Designing a minibinder against a beetle MD-2-related protein

The starting design is a 64-residue minibinder that lays its first helix and second strand against the MD-2-related lipid-recognition domain-containing protein of Dendroctonus ponderosae. All structures and binding effects here are model predictions, not experimental findings.

Target: MLRLIHEYAKLAEERSVCEDKLNITGFDFHKYNRTTKALSVNFTVLEDVTIDNDLEIKTTLYLWKNNDYKKTPFMWSMQTCKVLDNNNFGIQLLMKDSTTQKCPLLKGKHYIRNVSPPDLQGWPSVIPEGKWKLNIEYYKQKQYCFTVEWFAIISKN

Starting binder: SNLEKMKKVFAVKMLVYKELEKLEEEGESDEELVEVEKEVGDITFYVTVPKSMAEETRRELAQV

Predicted complex (target, then binder):
């Protein structure tokens, strides 16, 4: 059985590069309960996020090997509004404490509260144990905005 | 279900990862890399492979 232990998360850069579209105003990685940690983010939307002008999220996994995080073939992308509107993989429940439960995300102040990657219960044990980094890149209209780096440990019992 | 398909995509990606480790040990670092895509639900998964592995990877993902 695979276990996921969250270490910490940070912005790779302190500010969004696309400040005319989306601006990060608060970033807090914190204990959520005895066994997990979560991320809460305050941000301002300056250009509506809609299905036709969506926020693309690209995630790449890195595995710690030979004193460095090395890129793995575990990569995926998603369009925020498509995923939210279709409730793909239960995303609406993940966003239950957040202003980001459905699109459009209108201009103004928003927040995400208490978000943590789902655990690995039921996943095949082919996934290597070790120190992993989730490199989570955000793009609006193909313009890079910011990256969240999330560090975790995967172990087998 | 889309979850089971996603797990199969990860299994394919793990096989690619192990093969890439073998090629790195043999010094074949200059081969052109290509991306192979697979959609599961509204999520697009990418598998970056050497060009020589692309057709086999596409065939394996097509069965997911």
């Amino acid at each position: 059985m695979l276990r996921l232990i969250h270490e910490y998360a940070k912005l790779a850069e302190e500010r969004s590069v696309c400040e005319d579209k989306l601006n990060i105003t608060g970033f807090d990685f914190h204990k959520y309960n005895r066994t997990t940690k979560a991320l809460s983010v305050n941000f301002t939307v300056l250009e509506d996020v809609t299905i036709d002008n969506d926020l693309e999220i690209k995630t790449t996994l890195y595995l710690w090997k030979n004193n460095d995080y090395k890129k793995t073939p575990f990569m995926w992308s998603m369009q925020t509004c498509k995923v939210l509107d279709n409730n793909n993989f239960g995303i609406q429940l993940l966003m239950k404490d957040s202003t980001t439960q459905k699109c459009p995300l209108l201009k103004g102040k928003h927040y995400i509260r208490n978000v943590s990657p789902p655990d690995l219960q039921g996943w095949p044990s082919v996934i290597p144990e070790g120190k992993w980094k989730l490199n989570i890149e955000y793009y609006k209209q193909k313009q890079y905005c910011f990256t969240v780096e999330w560090f975790a440990i995967i172990s087998k019992n | 279900s889309n979850l089971e398909k996603m797990k199969k995509v990860f299994a394919v990606k793990m096989l690619v990862y192990k093969e890439l480790e073998k090629l790195e040990e043999e010094g074949e670092s200059d081969e052109e890399l290509v991306e192979v895509e697979k959609e599961v639900g509204d999520i697009t998964f990418y598998v970056t492979v050497p060009k020589s592995m692309a057709e086999e990877t596409r065939r394996e993902l097509a069965q997911v």

In what follows, residues numbered below 60 belong to the binder, and higher numbers to the target. Along the helix, M6, F10 and M14 cover a largely aromatic surface formed by F74, W76, F89 and W123, while E21 makes a salt bridge with K65. On the strand, T44 and Y46 pair through their backbones with S77 and M75. Each candidate modifies the running best, initially this design.

1. F10M and I43L replace a ring lying against W76 and W123 and a branched side chain touching W76, M78 and F89. After these replacements, the binder is predicted to show lower affinity than the running best. The model cannot place it reliably. Both new residues are hydrophobic, so shape may matter, but either could be responsible.

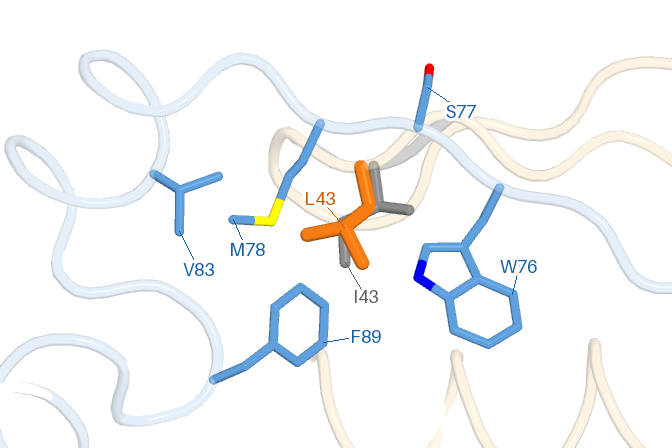
Close-up of I43L near W76, M78 and F89, with the old side chain gray, the new one orange and target residues blue. Here and below, any dashes link polar atoms that lie close in one sampled model; the text goes by what most predictions agree on, which may be fewer bonds.

2. F10V shrinks the ring on W76 and W123, and M14R puts a charge where methionine meets F74, V126 and P128. Relative to the running best, the pair weakens the predicted association, and no dependable pose emerges. Lost packing or a charge against a nonpolar patch could each explain this.

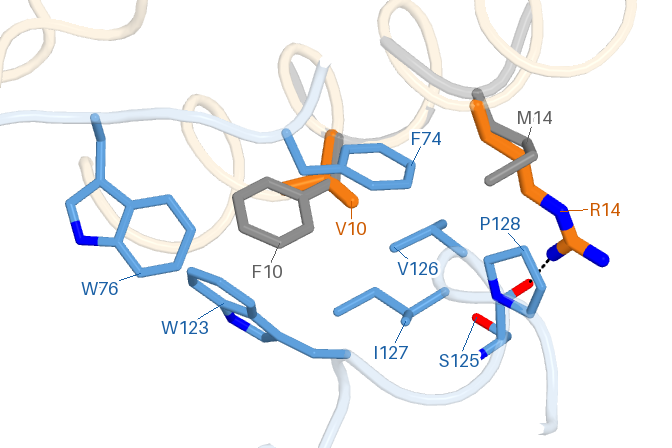
F10V and M14R with F74, W76, W123, V126 and P128.

3. F10I alone exchanges the ring touching W76 and W123 for a branched aliphatic group. According to the structural model, binding is essentially unaffected. Isoleucine keeps W123 and trades W76 for I127, suggesting that a sizeable hydrophobe can serve here without being aromatic. F10 stays.

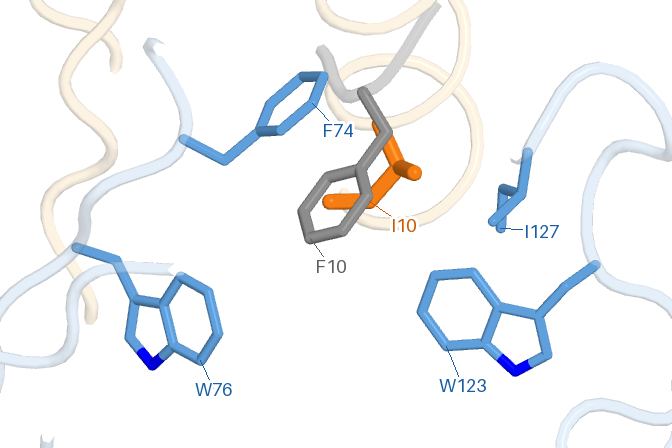
F10I with F74, W76, W123 and I127.

4. E24D shortens a helix residue with no lasting target contact, and F45Y adds a hydroxyl to the ring resting on W76. In the model, the pair seems unfavorable to binding, and the binder's placement becomes uncertain. The hydroxyl may be awkward to bury, or aspartate may destabilize the helix.

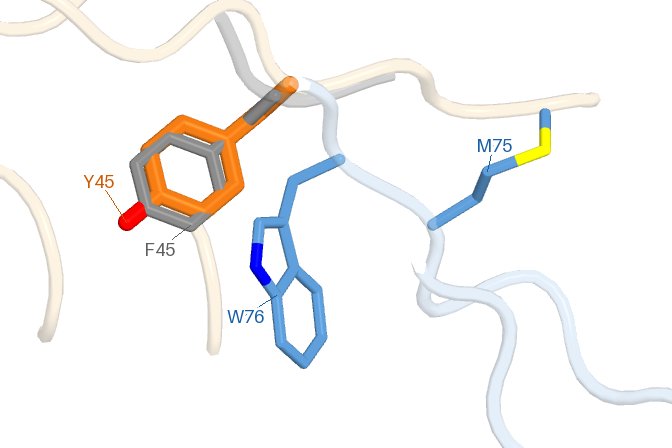
F45Y beside M75 and W76.

5. L3I alters a leucine that only grazes F89 and W123. Swapped into the running best, it does not appreciably alter predicted binding. Isoleucine settles against F89, but this peripheral contact apparently adds little, and L3 is retained.

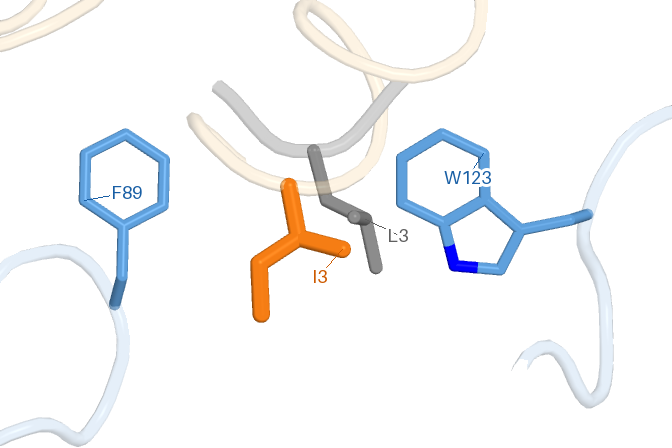
L3I beside F89 and W123.

6. K7I replaces a lysine that lies along G122, W123 and P124 and hydrogen-bonds to the G122 backbone, while E24R reverses a charge with no stable target partner. Predicted affinity stands about level with that of the running best. I7 still meets W123 and P124, and R24 finds no steady partner, so the hydrogen bond looks dispensable. Neither replacement is kept.

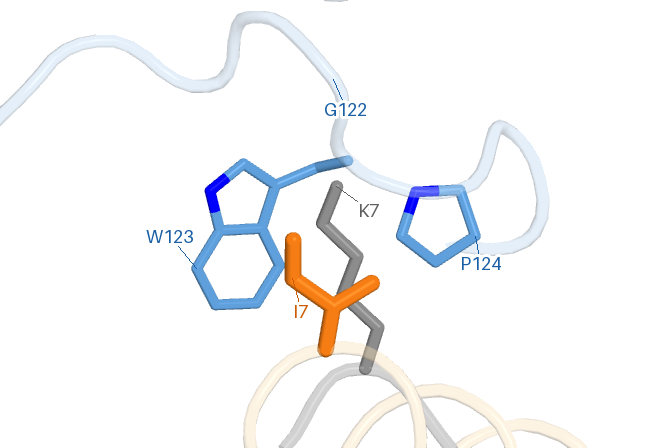
K7I with G122, W123 and P124.

7. Y17F removes the hydroxyl from a ring on T72 and P73, and I43R replaces the isoleucine touching W76, M78 and F89. After both, the binder is expected to lose affinity relative to the running best. No trustworthy pose results. Arginine in a hydrophobic pocket is the likelier cause, though the pairing leaves that unproven.

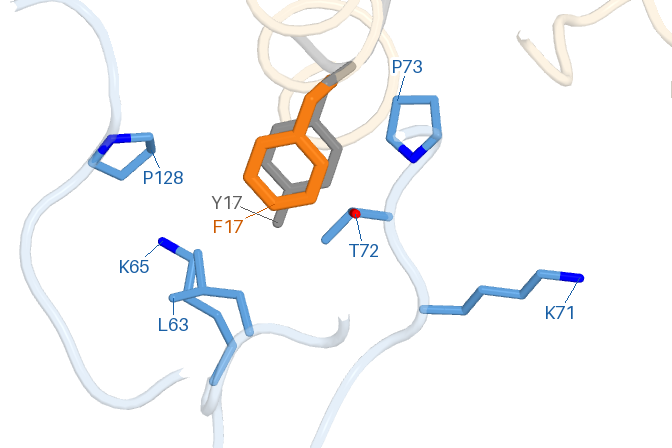
Y17F with L63, K65, T72 and P73.

8. K13I replaces a lysine that touches F74 and hydrogen-bonds to the M75 backbone. D42N neutralizes a loop aspartate that contacts K82 and hydrogen-bonds to N86 and N88. Relative to the running best, the pair greatly strengthens the predicted association and becomes the new running best. I13 keeps F74, and N42 keeps only K82. Elsewhere L15 reaches V126, and L20 and V47 reach P73, while Y46 loses its contact with W76 and its hydrogen bond to S77. Removing a charge beside F74 may help the helix settle, but neither replacement is tested alone.

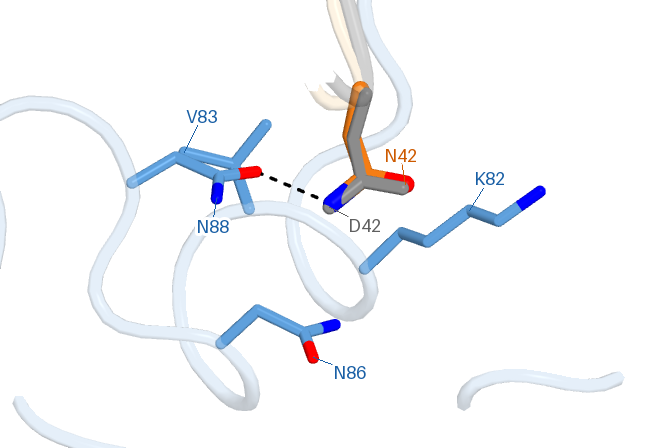
D42N with K82, V83, N86 and N88.

9. N42E returns a negative charge to the loop position touching K82. According to the model, binding is little changed, so N42 stays. Glutamate contacts K82, V83 and N86 and hydrogen-bonds to N86 and N88, yet these bonds bring no clear gain, perhaps because water satisfies the same groups equally well.

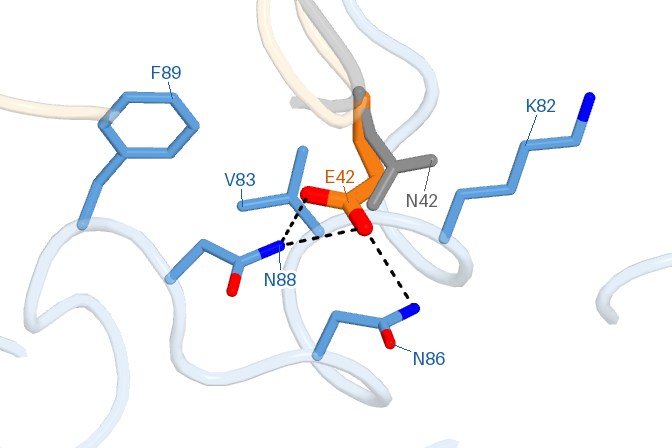
N42E with K82, V83, N86 and N88.

10. Y46T shrinks a strand residue that rests on M75 and pairs with its backbone. Placed in the running best, it seems inconsequential for predicted binding and is not adopted. Threonine, a good strand former, preserves both interactions, so the ring appears unnecessary.

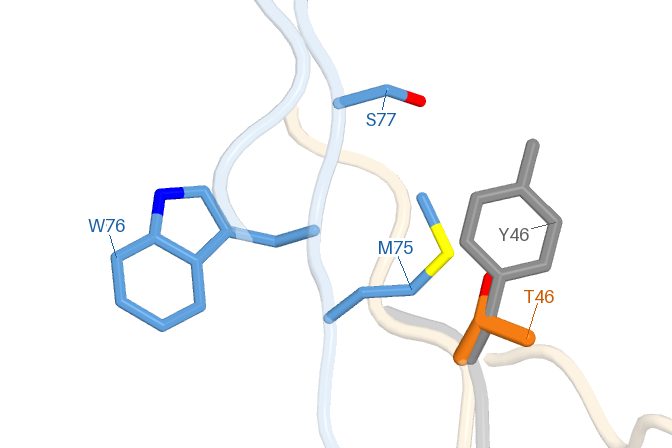
Y46T with M75, W76 and S77.

11. I13A cuts the side chain facing F74 down to a methyl group. Swapped into the running best, it boosts predicted binding and is carried forward. Alanine still touches F74, V9 now joins it, and T48 takes over from V47 at P73. A small, helix-favoring residue probably lets the helix sit more snugly on the ring.

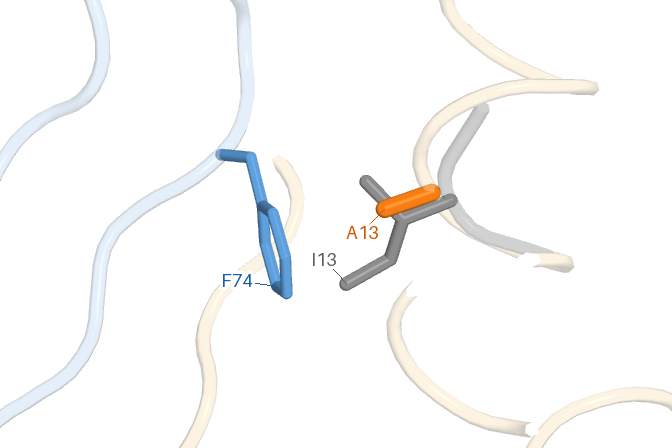
I13A against F74.

12. N2E changes a residue that hydrogen-bonds to N88 and touches F89, and L3M changes its neighbor, which brushes F89 and W123. Computed affinity stands roughly level with the running best, which is unchanged. E2 keeps those contacts and adds a hydrogen bond to the F89 backbone, while M3 remains marginal. F10 trades W76 for L61 and I127, and M14 leaves F74, so gains and losses may cancel.

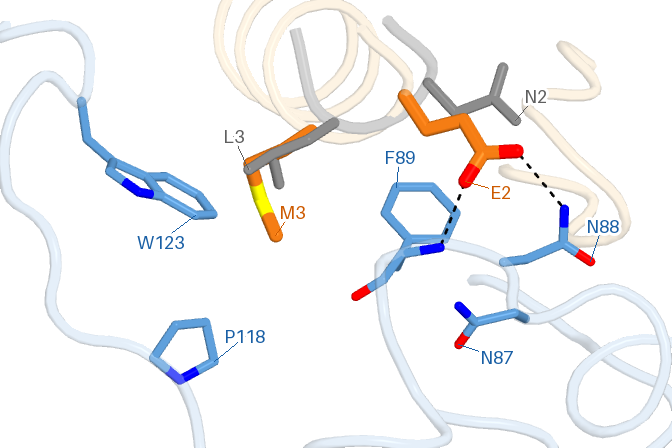
N2E and L3M with N88, F89, P118 and W123.

13. I43V trims the side chain contacting W76, M78 and F89. After this replacement, the binder is predicted to show parity with the running best, and I43 stays. Valine reaches the same residues, and a hydrogen bond to N88 passes from N2 to the backbone of N42. Valine's similar branching probably preserves the fit.

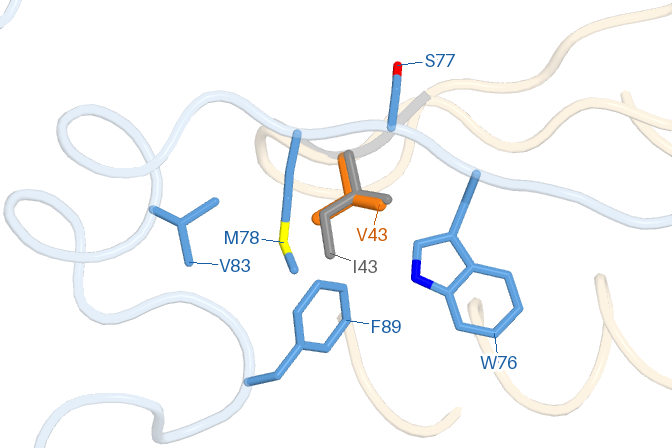
I43V with W76, M78 and F89.

14. A13Q puts a longer, polar side chain where alanine meets F74. Relative to the running best, it sharply weakens the predicted association. Glutamine still touches F74, but V9 and F10 no longer do, and N2 loses its bond to N88. It may wedge the helix off the ring, consistent with alanine outperforming isoleucine.

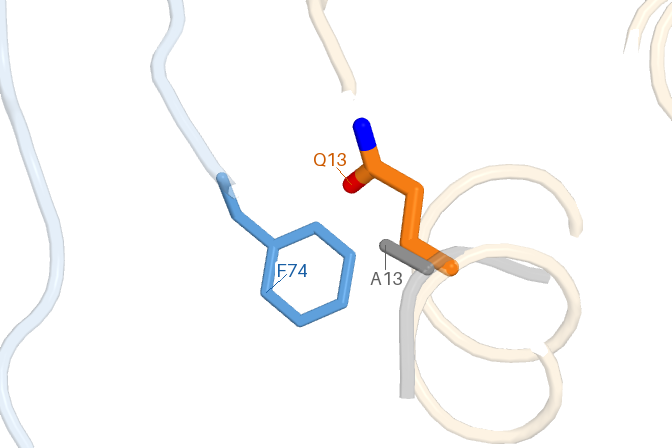
A13Q against F74.

15. L3M again changes the leucine skimming F89 and W123, now with Y17K, which replaces a ring touching L63, T72 and P73. According to the model, binding stays about the same, and neither is kept. M3 rests on F89, and K17 holds T72 and P73, presumably through its methylene groups, but loses L63.

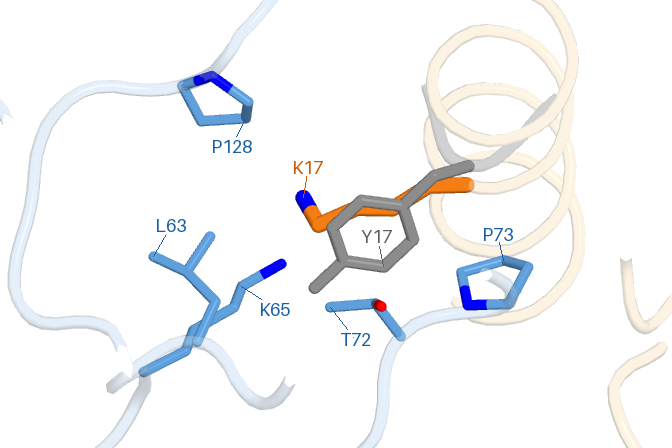
Y17K with L63, K65, T72 and P73.

16. F10Q puts an amide in place of the ring now contacting F74, W76 and W123. In the model, it seems strongly unfavorable to binding. The binder shifts, leaving Q10 against G122 and W123 and pulling K7 away from them. Since isoleucine is tolerated in the starting design, the likely problem is polarity amid the aromatic rings.

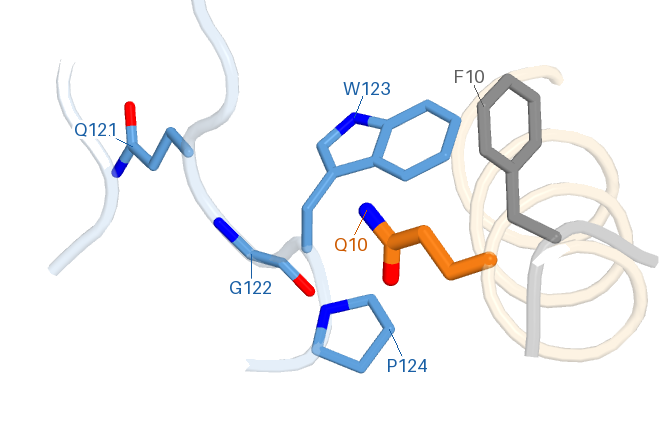
F10Q with Q121, G122, W123 and P124, the old binder laid onto the new pose.

17. Y17K alone replaces the tyrosine on L63, T72 and P73. Swapped into the running best, it does not noticeably alter predicted binding, and Y17 stays. Lysine again keeps T72 and P73, V16 joins at P73, and the packing of F10 and M14 rearranges. This site probably leaves room for the charged tip to reach water.

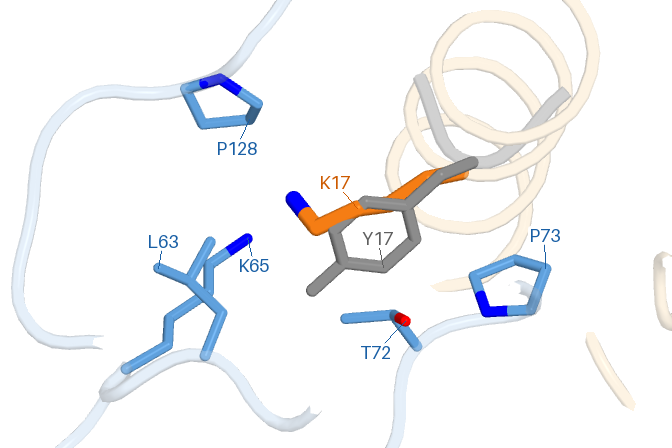
Y17K with L63, K65, T72 and P73.

The best design overall is candidate 11, which differs from the start by K13A and D42N. Its interface is modelled with confidence, and its predicted binding is far better than that of the starting design.

Final binder: SNLEKMKKVFAVAMLVYKELEKLEEEGESDEELVEVEKEVGNITFYVTVPKSMAEETRRELAQV

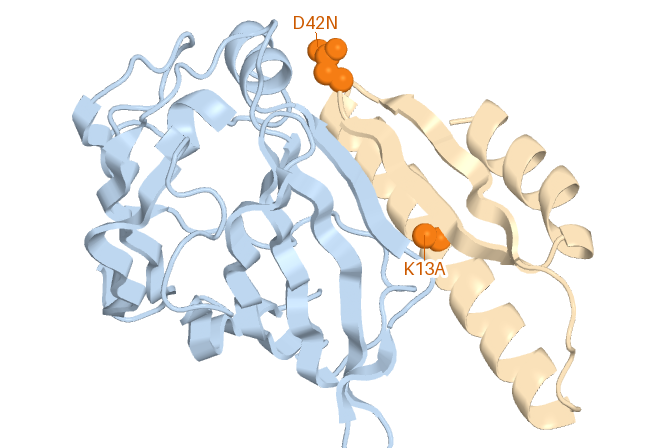
The final complex, with the target pale blue, the binder pale orange and the side chains that differ from the start as orange spheres.

The predictions favor a binder that covers F74, W76, F89 and W123 with closely fitted nonpolar side chains. M6, F10, M14, I43 and F45 form this core, and T44, Y46 and T48 anchor it through backbone pairing with S77, M75 and P73. Position 13 does best as alanine, position 10 wants a sizeable hydrophobe, and position 43 accepts isoleucine or valine. Positions 2, 3, 7, 17, 42 and 46 are more forgiving, and extra hydrogen bonds at the rim bring no clear predicted benefit. The clearest things to avoid are polar side chains such as glutamine at 10 and 13. Arginine at 14 or 43 and tyrosine at 45 are also suspect, although each is tested only alongside another replacement.